# Design review: a minibinder against UPF0311 protein SAMN05421850_11140

The target was UPF0311 protein SAMN05421850_11140, from Alphaproteobacteria.

Target sequence: MDHLKSEFLFEMSAEIEPLQPVGATPAGKRYIAYVRGGTFEGPRLKGRVLPGGGDWVLVRSDRVFQLDVRITLETDDGALIYTTYRGARHGSADVMRRIAAGEPVRADEYYFRTTPYFETGADTYAWLNGIVSVGIGQDRPGGVTYRVHQIL

Starting binder sequence: SKLTPEEAPELAKELHALIKSAQKNGTTRSDEFKAKNKELSEKLYAFYGPYGTISQLSELDDQ

Predicted complex (target, then binder):
Amino acid sequence: MDHLKSEFLFEMSAEIEPLQPVGATPAGKRYIAYVRGGTFEGPRLKGRVLPGGGDWVLVRSDRVFQLDVRITLETDDGALIYTTYRGARHGSADVMRRIAAGEPVRADEYYFRTTPYFETGADTYAWLNGIVSVGIGQDRPGGVTYRVHQIL
Amino acid sequence: SKLTPEEAPELAKELHALIKSAQKNGTTRSDEFKAKNKELSEKLYAFYGPYGTISQLSELDDQ
């Protein structure tokens, strides 16, 4: 197999509470971003991102923006899916400047990748328990979106 | 209420200063800090997104 094969699972967005800026620590710069809510939608499942999760962001000394997320998804038919991911976000100075200017930046212009894992007791979605996935993040004015793909 | 590219960096400096002052004075739990943090965060999120806002605050910490 020369290339990984993947299949689109869903697109997700989240609403974020005001930051809890822990600030500079021996580990890096720590920011905690709790999730207020959100949505996800794809061909096999859709629903909401529940409040109460969060992202324990670390901006490392090498300037990599490290994500560490725990959230709960609730499908429209009432299943709960525990979702965790780590990730890395970084780009050239030019790309980061354009984001800072509120300019649109394409997902292929920088590195924003996550590794979602899923856990659920719902029979309908039990296939999620046995997969590995990759998310492609994209900064947007007003928020962040992720397009999540199952690795086949 | 949409920020311009000229206004957004100044608001990021304001939020950064608010946070630093509240940490120094031990007032991060005050209603005043929480209200102002929420107001500034919402405006900055609308322009930069939450992760872009974190990036701006991180850059200011480097100065």
């Amino acid at each position: 197999m020369d290339h990984l094969k993947s299949e689109f699972l869903f697109e997700m967005s989240a609403e974020i509470e005001p930051l809890q800026p822990v600030g500079a620590t021996p580990a890096g710069k720590r920011y905690i971003a709790y999730v207020r809510g959100g949505t996800f939608e794809g061909p096999r499942l859709k629903g909401r991102v529940l409040p109460g999760g969060g992202d324990w962001v670390l901006v490392r000394s090498d300037r990599v923006f490290q994500l560490d997320v725990r959230i709960t998804l609730e499908t429209d038919d009432g299943a709960l899916i525990y979702t965790t991911y780590r990730g890395a976000r970084h780009g050239s100075a030019d790309v980061m400047r354009r984001i800072a200017a509120g300019e649109p930046v394409r997902a292929d212009e920088y590195y924003f990748r996550t590794t979602p894992y899923f856990e659920t007791g719902a029979d309908t979605y039990a296939w999620l328990n046995g997969i590995v996935s990759v998310g492609i993040g994209q900064d947007r004015p007003g928020g962040v979106t992720y397009r999540v793909h199952q690795i086949l | 209420s949409k920020l311009t590219p000229e206004e957004a960096p100044e608001l990021a400096k304001e939020l950064h200063a608010l946070i630093k002052s509240a940490q120094k004075n031990g007032t991060t739990r005050s209603d005043e800090f929480k209200a102002k943090n929420k107001e500034l965060s919402e405006k900055l999120y609308a322009f930069y997104g939450p992760y872009g806002t974190i990036s701006q605050l991180s850059e200011l910490d480097d100065q």

All structures and binding outcomes here were computed, and none was measured.

## 1. P50V

P50V, in the binder's third helix, appeared beneficial to predicted binding and was carried forward. Proline had rested against target I16 and G143, whereas valine kept only I16. Binder S55 also lost its hydrogen bond to target R89, and binder S58 its contact with target V59. These losses did not explain the gain.

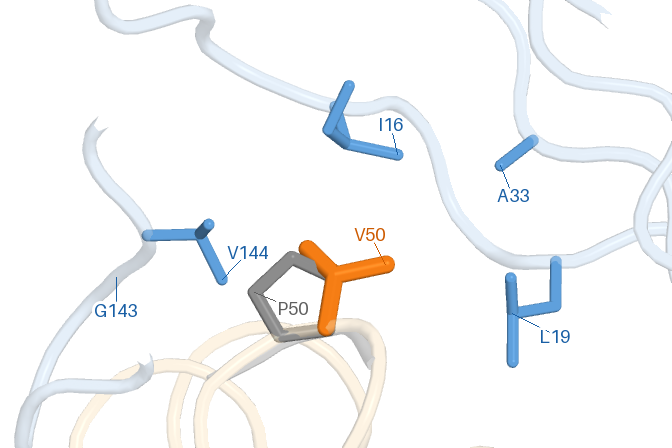
P50V, with the old side chain gray, the new one orange, and target I16, L19, A33, G143 and V144 blue. The close-ups each come from a single predicted structure, whose polar contacts are dashed; some don't hold up in repeat predictions, and the text doesn't count them.

## 2. A46I

Against the parent sequence, A46I was predicted to make a far poorer binder and was dropped. This second-helix position formed a backbone hydrogen bond with target G142 both before and after. The contacts gave no explanation, though a bulky, branched side chain may fit poorly where the backbones meet.

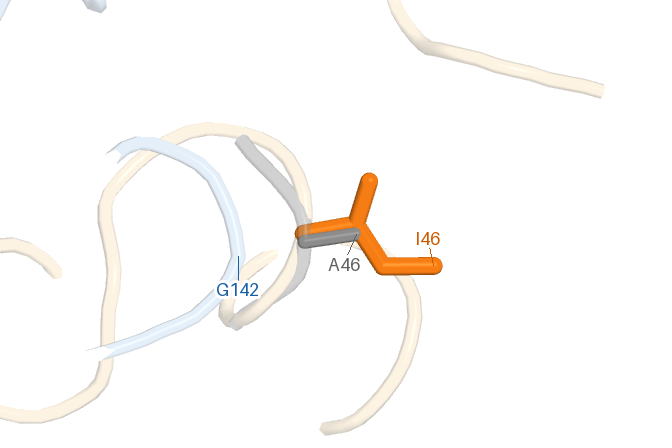
A46I beside target G142.

## 3. Y51N and D62L

Per the model, Y51N with D62L probably impaired target recognition severely, and neither was kept. In the third helix, Y51 had hydrogen-bonded to target D55 and Y146 and nestled among V57, F65, L67, R89, F112 and V144. Asparagine reached only F65 and R89. Leucine at binder position 62 gave up a salt bridge to target K29. Either the emptied, largely hydrophobic pocket or the missing charge could have been responsible.

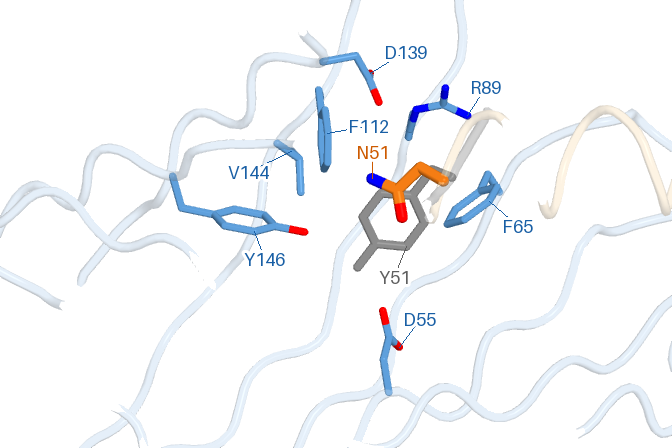
Y51N among target residues including D55, F65, R89, F112 and Y146.

## 4. S58N

S58N appeared detrimental to modelled binding and was set aside. This third-helix serine had lain against target Y31 and hydrogen-bonded to K29 and Y31, partly through backbone atoms. Asparagine retained only a bond to K29. Binder D61 also traded its hydrogen bond with target Y31 for a salt bridge to K29, suggesting that the larger residue disturbed the fit around Y31.

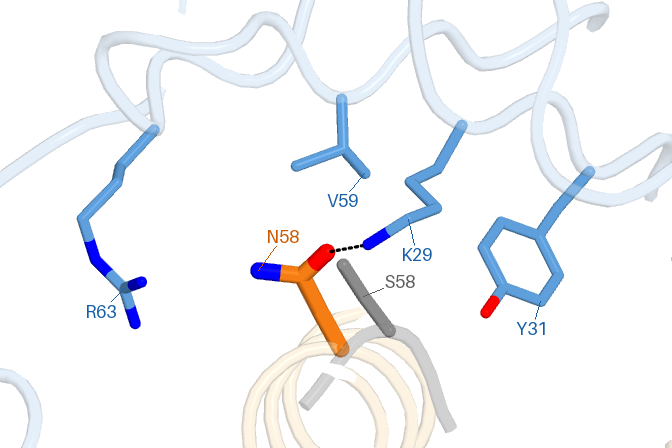
S58N with target K29, Y31, V59 and R63.

## 5. L57V

L57V was predicted to bind less well than the parent sequence, so leucine stayed. It had leaned on target Y31 from the third helix, while the shorter valine only grazed L19 and Y31. Binder Y45 also lost packing against target E17 and L19. New hydrogen bonds from binder N37 and S41 to the target L19 backbone apparently did not compensate.

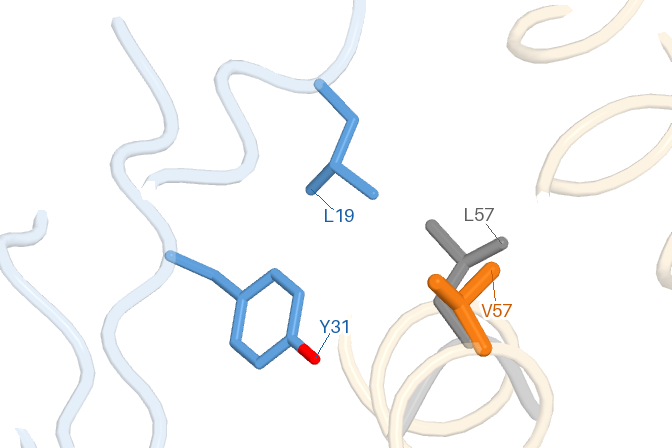
L57V near target L19 and Y31.

## 6. N37I and Y45H

According to the model, N37I with Y45H, both in the second helix, probably impaired recognition, and the pair was discarded. Position 37 made only glancing contact either way. Y45 had covered target I16, E17 and L19 and hydrogen-bonded to the backbone of E17 and L19. Histidine lay against target P18 and L19 without those bonds, making it the likelier cause, although it was not tested alone.

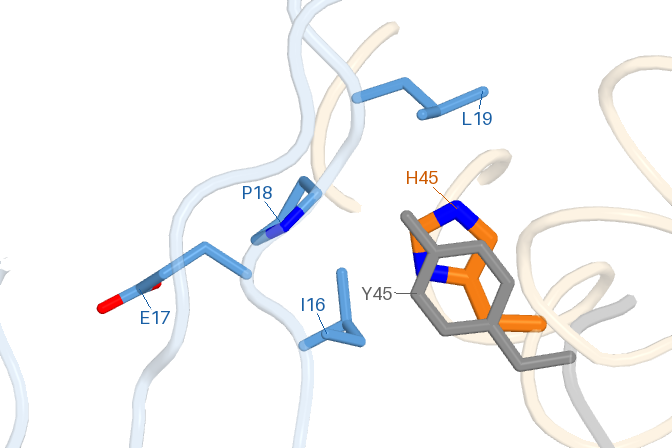
Y45H alongside target I16, E17, P18 and L19.

## 7. Y51F

Y51F appeared beneficial to computed binding and joined P50V in the parent sequence. Removing the hydroxyl ended the hydrogen bonds to target D55 and Y146, but the ring stayed among F65, L67, R89, F112 and V144. Binder E59 lost a salt bridge to target R63. Together with step 3, this suggested that hydrophobic filling mattered more in this pocket than polar bonding.

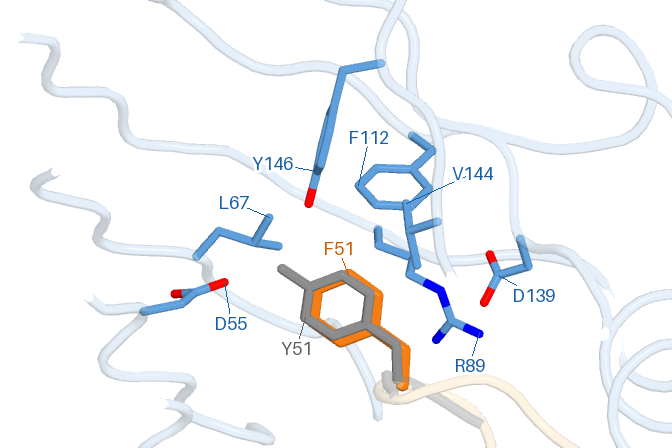
Y51F among target residues including D55, L67, F112, V144 and Y146.

## 8. E42D

Relative to the parent sequence, E42D was predicted to leave binding about unchanged and was not adopted. Both acids only brushed target R36 from the second helix, so shortening the side chain probably had little to disrupt.

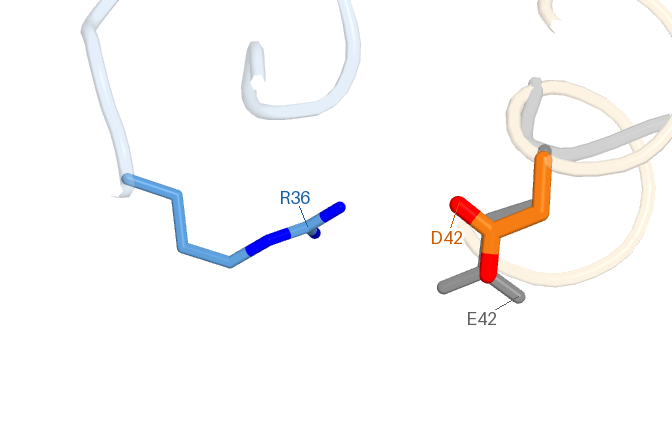
E42D near target R36.

## 9. N37D and K38R

Per the model, N37D with K38R probably enhanced recognition, and both were carried forward. These second-helix positions had only skimmed the target. Now both settled against target P18, and R38 formed a salt bridge with target E17, despite lying near the like charge of target R36. The bridge and closer packing plausibly helped, but neither mutation could be credited separately.

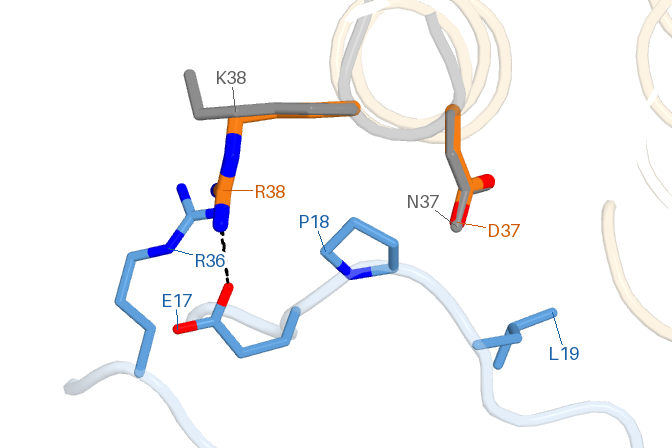
K38R and N37D with target E17, P18, L19 and R36.

## 10. Q23N and S41A

Q23N with S41A appeared detrimental to predicted binding, and the parent sequence stood. In the first helix, shortening Q23 removed a faint contact with target P21. In the second, alanine sat against target P18 as serine had. These small differences did not clearly account for the decline.

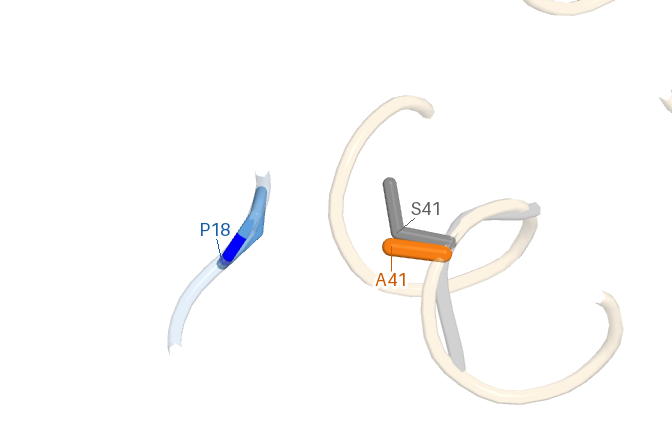
S41A beside target P18.

## 11. R38D

Against the parent sequence, R38D was predicted to give a much poorer binder and was rejected. Arginine had paired with target E17 and rested on P18, but the variant could not be placed reliably on the target. Repulsion between aspartate and E17 was a reasonable inference, and nearby target R36 apparently offered no rescue.

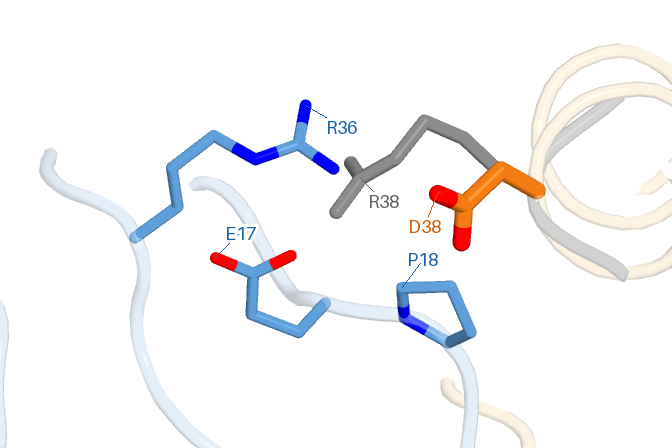
R38D overlaid on the parent's pose, with target E17, P18 and R36.

## 12. E42D and F47H

In the model, E42D with F47H probably left recognition intact, and neither was retained. Binder E42 by now formed a salt bridge with target R36, which aspartate preserved. Further along the second helix, histidine, like phenylalanine, made only light contact around target A100 and P141, suggesting a peripheral position.

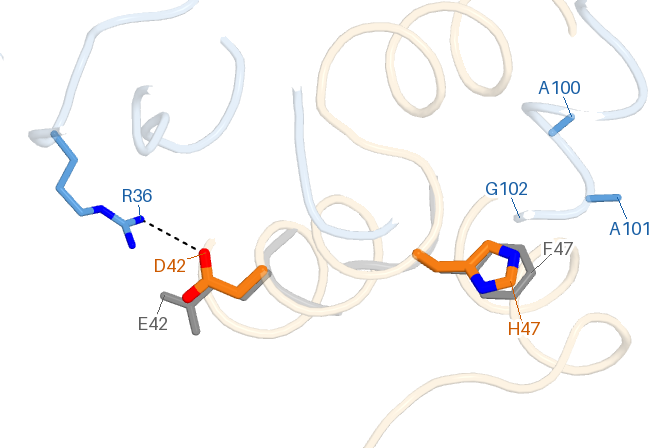
F47H and E42D with target R36, A100, A101 and G102.

## 13. S30T

S30T appeared inconsequential for predicted binding and was not kept. Neither residue made lasting contact with the target from this binder loop, which probably explained the indifference.

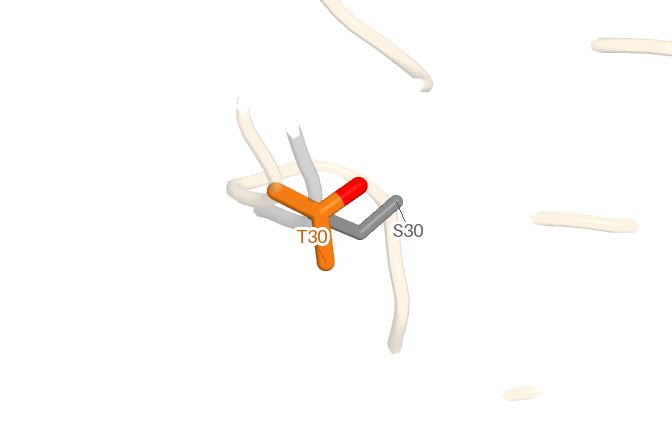
S30T, with no target residue near enough to draw.

## 14. S58R

S58R was predicted to bind far less well than the parent sequence and was dropped. Serine had fitted closely against target K29 and Y31, whereas the variant had no dependable bound arrangement. As with S58N, added bulk may have crowded the site, and arginine could also have repelled K29.

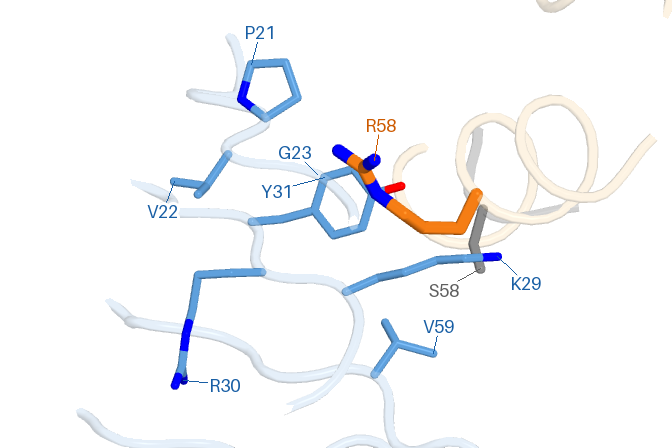
S58R overlaid on the parent's pose, with target residues including K29, R30, Y31 and V59.

## 15. Y48R and L57I

Per the model, Y48R with L57I probably impaired recognition greatly, and both were discarded. Binder Y48, in the second helix, had rested on target A100, and binder L57 on target Y31. The variant's placement was too uncertain to assign contacts. Isoleucine branches near the backbone like the valine of step 5, but a charge beside A100 could equally have been responsible.

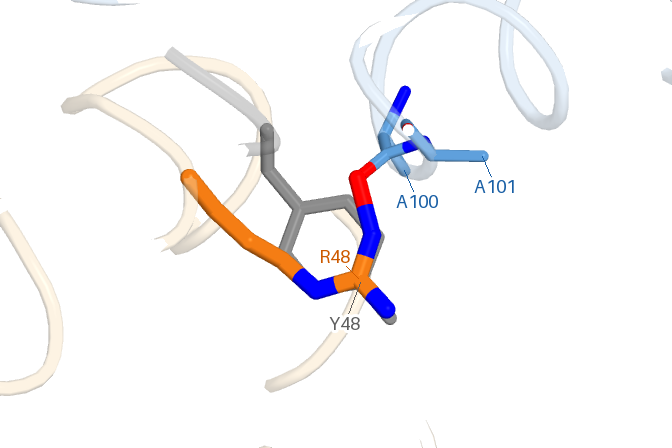
Y48R near target A100 and A101.

## 16. F47I and V50A

F47I with V50A appeared detrimental to computed binding and was not adopted. Position 47 remained marginal, shifting from target A100 and P141 to G102, P141 and G142. Alanine still met target I16 but offered less hydrophobic surface than valine. That may have mattered, though the pairing left the cause unresolved.

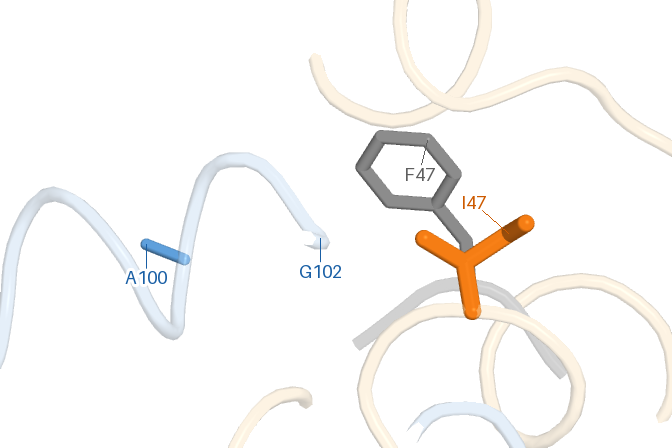
F47I near target A100 and G102.

## 17. S55Q

Against the parent sequence, S55Q was predicted to leave binding essentially unchanged, so serine stayed. It had lightly contacted target F65 and R89 from the third helix. Glutamine instead hydrogen-bonded to the backbone of target M96, with no evident benefit.

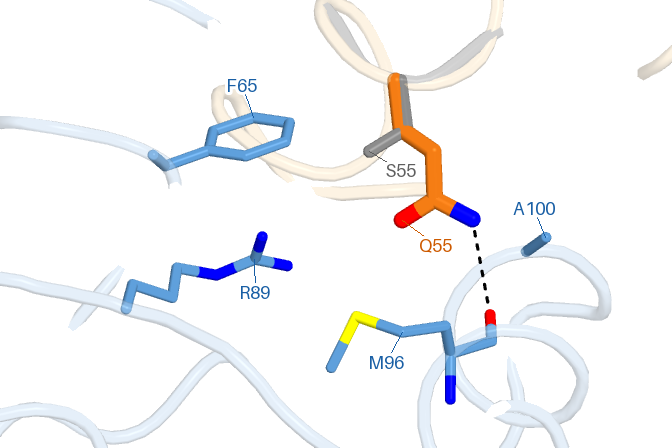
S55Q with target F65, R89, M96 and A100.

## Final design and what the predictions favored

The best design came from step 9 and carried N37D, K38R, P50V and Y51F. It was predicted to bind far better than the starting binder, with a confidently modelled interface.

Final binder sequence: SKLTPEEAPELAKELHALIKSAQKNGTTRSDEFKAKDRELSEKLYAFYGVFGTISQLSELDDQ

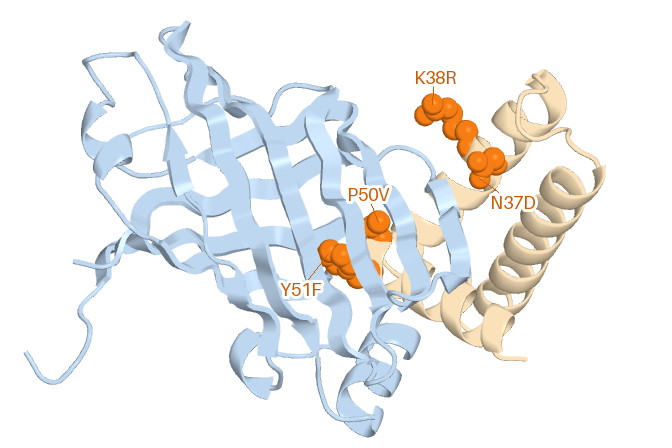
The final complex, with the target pale blue, the binder pale orange, and side chains that differ from the start as orange spheres.

The predictions favored a hydrophobic face on the binder's third helix: phenylalanine at 51 in the pocket around target F65, L67 and F112, valine at 50 against target I16, and leucine at 57 against target Y31. Binder I54, never varied, contacted target L19, Y31, V57 and F65. Beside this face, a small serine at 58 suited target K29 and Y31, which binder D62 and D61 respectively also engaged.

On the second helix, the predictions favored tyrosine at 45 along the backbone of target E17 and L19, and the D37 and R38 pair at target P18 and E17. Alanine was preferred at 46 beside target G142, and either acid at 42 could pair with target R36.

The clearest things to avoid, as modelled, were bulky replacements at binder positions 46 and 58, an acid at 38 and a shorter side chain at 57. A small polar residue at 51, histidine at 45, arginine at 48 and loss of the acid at 62 were also suspect, although each was tried only alongside another mutation.